Mutating a nanobody against an ABM domain-containing protein

A phenylalanine on a helix offers an aromatic surface amid the charged side chains of this site, which also takes in a nearby strand. The target is an ABM domain-containing protein from Alphaproteobacteria, and the binder is a 119-residue nanobody.

Target sequence: MAIMMISDVAGQSVEGYERVLETVQPHYADAQGFLMHSAHATEGGWRIVEVWESREDAGRFFAQHVAPNLPKGIQPKARFESLHTLVRR

Starting nanobody: QVQLVESGGGLVQAGGSLRLSCAASGYITSILLEGWYRQAPGKERELVAGIIVRRGSTYYADSVKGRFTISRDNAKNTVYLQMNSLKPEDTAVYYCAALILNTYQWSYWGQGTQVTVSS

Structure prediction before any mutation:
């Protein structure tokens, strides 16, 4: 079953999000298990919502591409939810 | 909480070998994957090797594939990086990391251990 990852990045700005996305986005096309990335502003920062085929696939991508590029002191908070249904174009 | 203690760094001649260790303690049942990163002076930090704890599958940066091997002793909660055929460009501080990706904290990092490869 696909999983949804919800990640809250406290203190992130639109400019900060876009800089990270610029670095990471080219790698999504070849990322095993990647299905969707979305993001929006919150009162406290930014929220990332992604869909992956597994938690391990998401974790591998984060280790390879996200963790090296996060500023020190930034601690995203993530949770995973199993998706009962995923319908896509 | 998770604490990571690294060891095994040092000075070695090109062509030599070193084995790094990273012992994990504390709240270790929530670790999704562990990895080794390195950062040379003036360069960006990069992932060197990683292992998915539950499945044991591994992955490597292209620059170290075939020379470095990551492994895990589940009984000791210790991750190893065997570094063979070392080159001067492998010189860096090596960091162990454990990724949890949960609502409290997504990662923990060791203090780093210096690896210096002389020509």
């Amino acid at each position: 079953m696909a999983i949804m990852m919800i990640s809250d990045v406290a203190g992130q700005s639109v400019e900060g999000y876009e800089r990270v996305l610029e670095t990471v986005q080219p790698h999504y096309a070849d990322a095993q298990g990647f299905l969707m990335h979305s993001a929006h502003a919150t009162e406290g920062g930014w929220r990332i919502v992604e869909v992956w085929e597994s938690r391990e696939d998401a974790g591998r991508f984060f280790a390879q591409h996200v963790a090296p590029n996060l500023p020190k002191g930034i601690q995203p908070k993530a949770r995973f939810e199993s998706l009962h249904t995923l319908v896509r174009r | 909480q998770v604490q990571l203690v690294e060891s095994g760094g040092g000075l070695v001649q090109a062509g030599g070998s070193l084995r790094l260790s990273c012992a994990a303690s504390g709240y270790i049942t929530s670790i999704l994957l562990e990895g080794w990163y390195r950062q040379a002076p003036g360069k960006e930090r990069e992932l060197v090797a990683g292992i998915i704890v539950r499945r044991g599958s591994t992955y490597y940066a292209d620059s170290v594939k075939g020379r470095f091997t990551i492994s895990r002793d589940n009984a000791k909660n210790t991750v190893y990086l065997q570094m063979n055929s070392l080159k001067p460009e492998d010189t860096a501080v090596y960091y162990c990391a454990a990724l949890i990706l949960n609502t409290y904290q997504w990662s923990y990092w060791g203090q780093g251990t210096q690896v210096t490869v002389s020509s």

All structures and binding outcomes here are computed predictions, not measurements. Numbering runs sequentially along each chain rather than by an antibody scheme, and residues belong to the nanobody unless labelled as the target's.

At the start, L99 and L101 of CDR3 rest against that phenylalanine, target F62. CDR1, CDR2 and framework residues Y37 and L47 line the target's helical stretch from R55 to P68, while the CDR3 backbone hydrogen-bonds to the strand at target A78. Each round mutates the baseline, meaning the best design so far.

1. L32Y with L101V is predicted to be unfavorable for binding. In the baseline, L32 in CDR1 touches target R55 and E56, and L101 touches target F62 and F80. The variant cannot be placed reliably on the target, so neither mutation can be singled out.

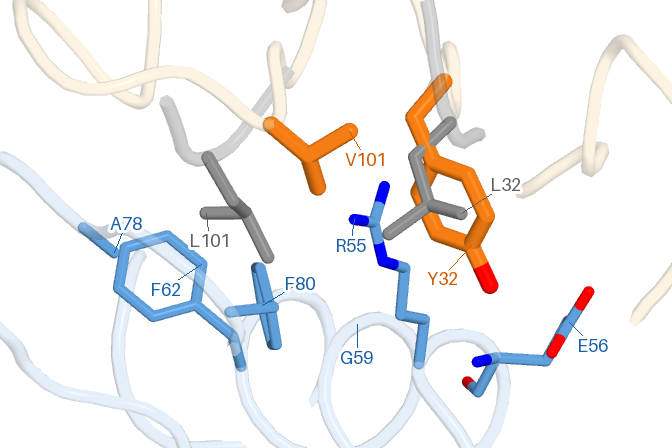
L32Y and L101V near target R55, E56, F62 and F80, with old side chains gray, new ones orange and target residues blue. Only one of the repeated predictions is pictured each time, with dashes for its possible hydrogen bonds; the text goes by what most predictions agree on, which may be fewer bonds.

2. What W106R does to predicted binding is improve it, and the mutation enters the baseline. The CDR3 tryptophan lies against target L70, Q75 and P76, whereas arginine lies against target K77 despite their like charges. The pose shifts and Y104 also reaches target K77, so the benefit may come from the rearrangement as a whole.

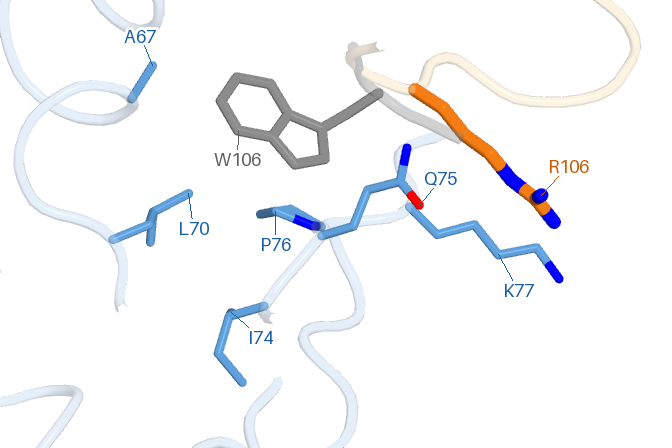
W106R with target L70, Q75, P76 and K77.

3. Under Q105E, modelled binding is severely impaired. Q105 in CDR3 pairs its backbone with target A78 and nestles against target A78 and F80. No dependable pose emerges with glutamate, perhaps because a charge is costly beside these nonpolar residues.

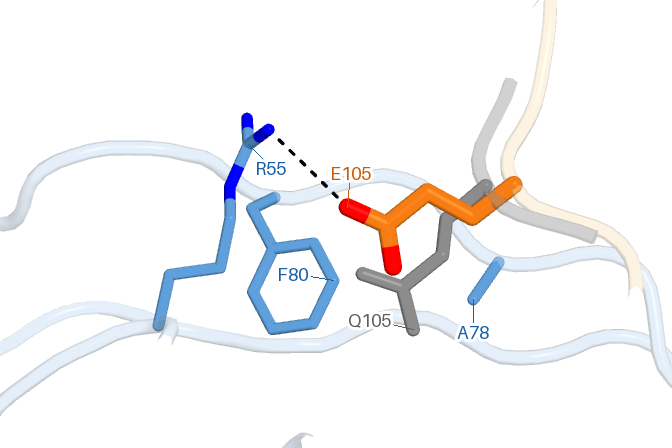
Q105E with target R55, A78 and F80.

4. Carrying I52E, the nanobody is predicted to bind better and becomes the baseline. Isoleucine at this CDR2 position contacts target E56 and R60, which glutamate only grazes. The gain may be indirect, since the nanobody's R55 acquires a salt bridge to target D57 and L101 meets the target's R55.

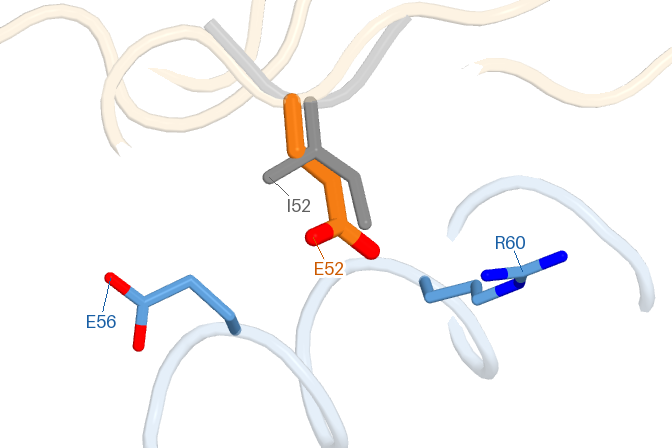
I52E with target E56 and R60.

5. R106G is computed to be highly unfavorable. Glycine gives up the contact with target K77, while Y104 loses target A78 and Q105 loses target F80. The arginine may help hold its neighbors against the strand.

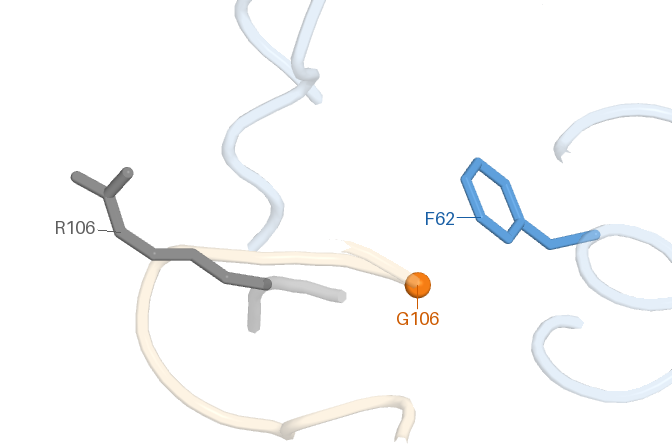
R106G near target F62, with the old binder laid onto the new pose.

6. The expected effect of E52I with L101E is to reduce binding. Isoleucine again sits against target E56 and R60, and E101 turns a simple contact with target R55 into a salt bridge. Undoing round 4 plausibly contributes to the loss, and the new charge pair does not rescue the variant.

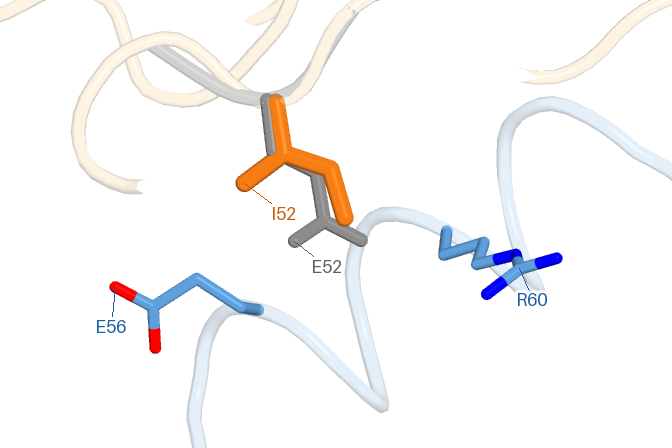
E52I with target E56 and R60.

7. With Y104E and R106D, predicted binding is greatly impaired. Y104 in CDR3 spans target K77, A78 and R79, but glutamate merely brushes target K77. D106 hydrogen-bonds to the backbone of target P76 and A78, while Q105 loses its hold on the strand. Acidic residues might seem a match for this basic strand, yet together they appear to disturb the loop's fit.

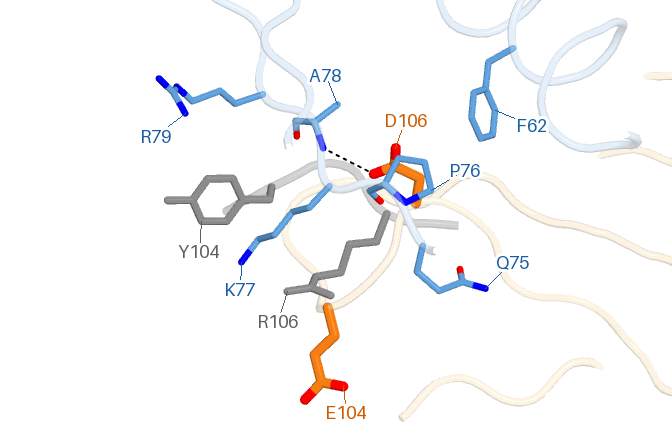
Y104E and R106D with target P76, K77, A78 and R79.

8. Bearing R106M, the nanobody is modelled as a weaker binder than the baseline. Methionine leaves target K77 for target F62, P76 and A78. Those are reasonable hydrophobic partners, but Y104 loses target A78 and R79, and Q105 loses its backbone bond, which probably costs more than methionine gains.

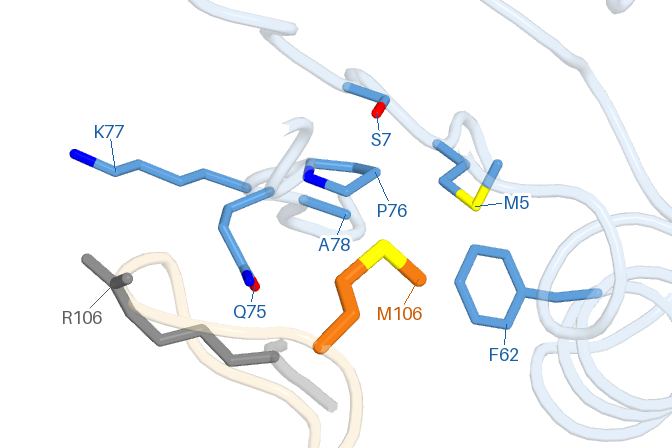
R106M with target F62, P76, K77 and A78.

9. E52D with Y59W is strongly unfavorable in the prediction. The shorter acid no longer reaches target R60, while tryptophan, also in CDR2, keeps the tyrosine's contacts with target R60 and Q64. The salt bridge from nanobody R55 to target D57 disappears, though either mutation could be responsible.

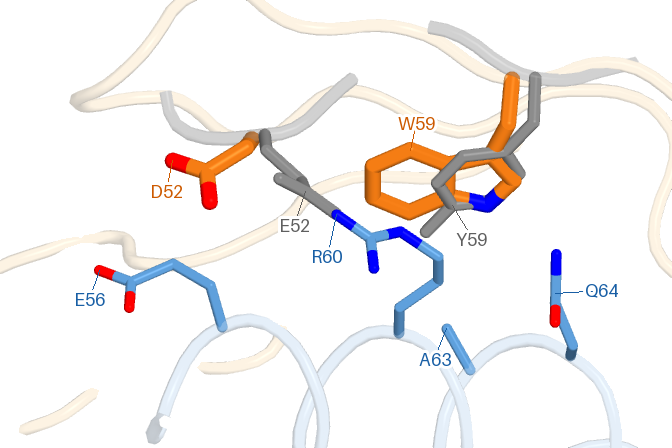
E52D and Y59W with target E56, R60 and Q64.

10. Y104F does essentially nothing to computed binding, and the baseline keeps tyrosine. Phenylalanine covers the same target residues, K77, A78 and R79, suggesting that the ring does the work and the hydroxyl is dispensable.

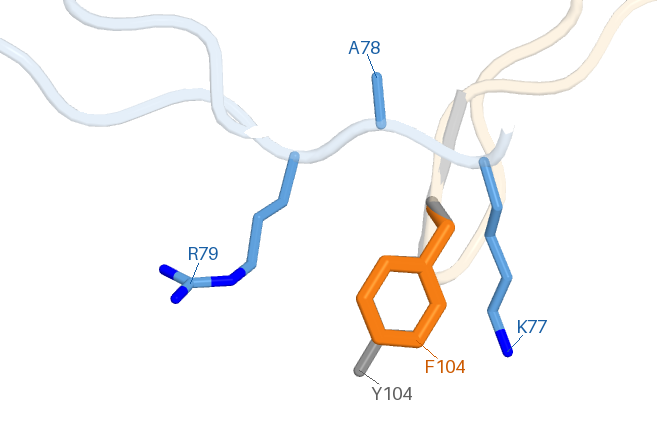
Y104F with target K77, A78 and R79.

11. Under R106P, binding is expected to be sharply impaired. Proline keeps the contact with target K77 and adds target P76, but Q105 loses its backbone bond to target A78. The rigid ring may bend the loop away from that pairing.

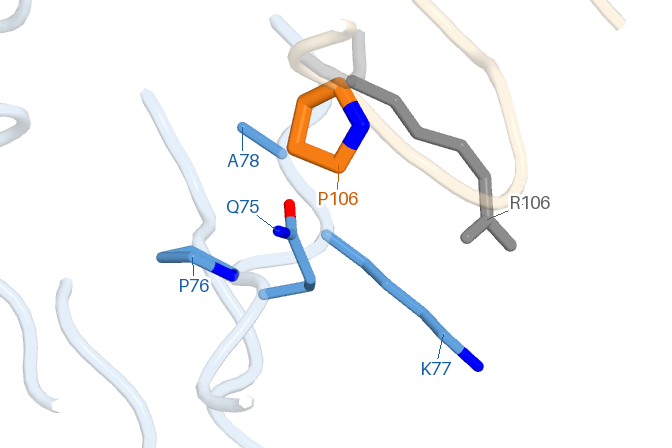
R106P with target Q75, P76, K77 and A78.

12. Carrying L101D and R106I, the nanobody falls far below the baseline in predicted binding. Aspartate forms a salt bridge with target R55, which leucine simply touches, and isoleucine trades target K77 for target F62. Y104 loses target K77 and R79, echoing the thinner strand contact of round 8, although the two mutations' effects cannot be separated.

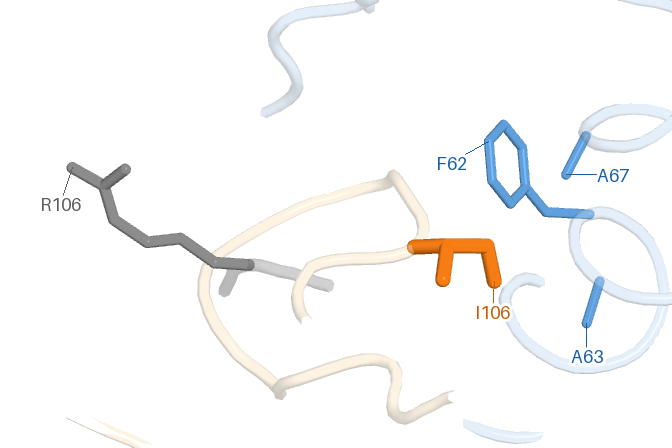
R106I near target F62, A63 and A67, with the old binder laid onto the new pose.

13. S107G is neutral for modelled binding and is not kept. The backbone hydrogen bond from this CDR3 position to target Q75 vanishes, but R106 forms its own bond to that residue, which may compensate.

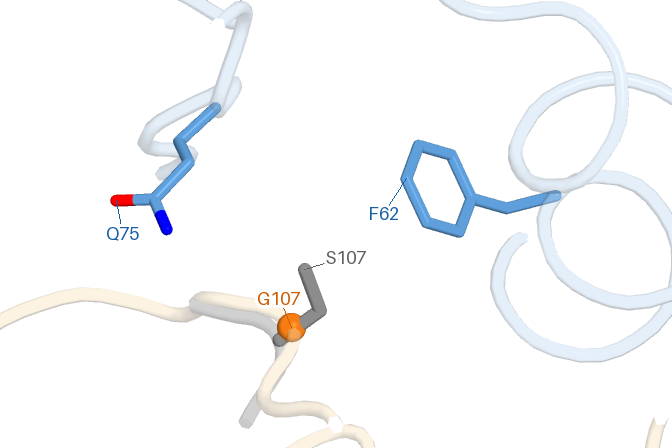
S107G with target F62 and Q75.

14. R54Q with Y59D makes little difference to predicted binding, so the baseline stands. Glutamine gives up the CDR2 salt bridge to target E56, and aspartate exchanges the ring's contacts with target R60 and Q64 for a hydrogen bond to the latter. Nanobody R55 also loses its bridge to target D57. New contacts between R106 and target Q75 may offset these losses.

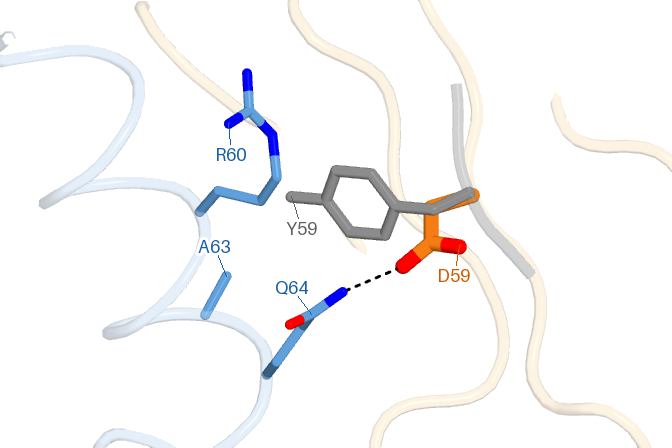
Y59D with target R60, A63 and Q64.

15. With L33V and Q105L, computed binding is improved, and both mutations join the baseline. In CDR1, valine touches target G59 as well as the leucine's partner, target A63. L105 preserves the backbone bond and sets a nonpolar side chain against target A78 and F80. L32 and L101 now also reach target F80, and E52 settles against target R60. A fuller hydrophobic cluster is a plausible reason, but the credit belongs to the pair.

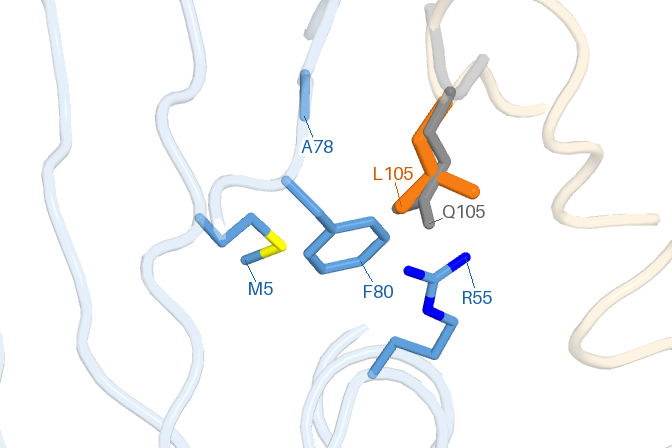
Q105L with target M5, R55, A78 and F80.

16. Bearing E52Y and R54N, the nanobody is predicted to bind far more weakly. Salt bridges from E52 to target R60 and from R54 to target E56 give way to hydrogen bonds with target Q64 and E56, respectively. Nanobody R55 loses its bridge to target D57 too. Neutral hydrogen bonds seem a poor substitute for the whole charged network.

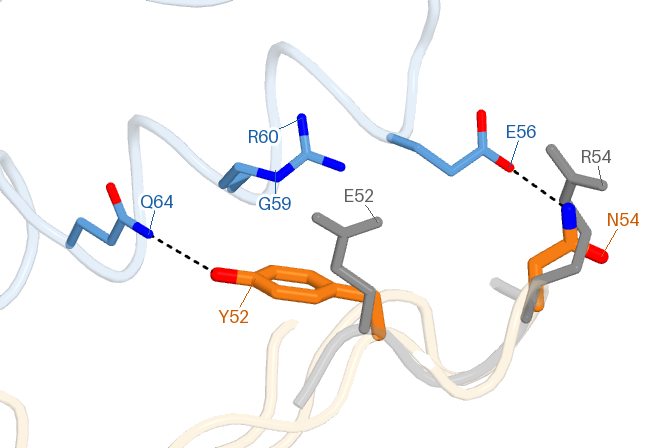
E52Y and R54N with target E56, R60 and Q64.

The best design is the one from round 15, carrying L33V, I52E, Q105L and W106R. It is predicted to bind far better than the starting nanobody, and its interface is modelled with confidence.

Final nanobody: QVQLVESGGGLVQAGGSLRLSCAASGYITSILVEGWYRQAPGKERELVAGIEVRRGSTYYADSVKGRFTISRDNAKNTVYLQMNSLKPEDTAVYYCAALILNTYLRSYWGQGTQVTVSS

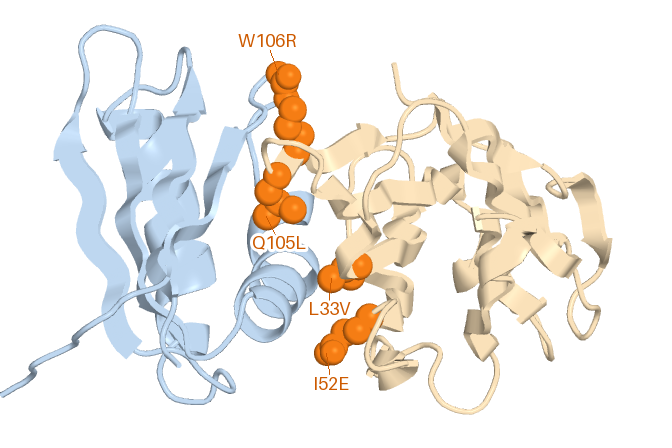
The final complex, with the target pale blue, the nanobody pale orange and side chains that differ from the start as orange spheres.

Along the target's strand, the predictions favor an aromatic ring at nanobody position 104 and an uncharged residue at 105 whose backbone pairs with target A78. Leucines at 32, 101 and 105 gather around target F80, while L99 covers target F62. Arginine is the best residue tried at 106, perhaps through loop shape, since it has no steady target contact in the final model.

Along the helix, they favor a nonpolar residue at 33 against target G59 and A63, and complementary charges in CDR2, where E52, R54 and R55 face target R60, E56 and D57. Y37 and L47 support this face but are untested. Position 107 tolerates glycine, and 54 and 59 tolerate at least one paired change.

The predictions argue against glutamate at 105, against giving up all the CDR2 salt bridges at once, and against new contacts at 106 that come at the expense of CDR3's fit along the strand.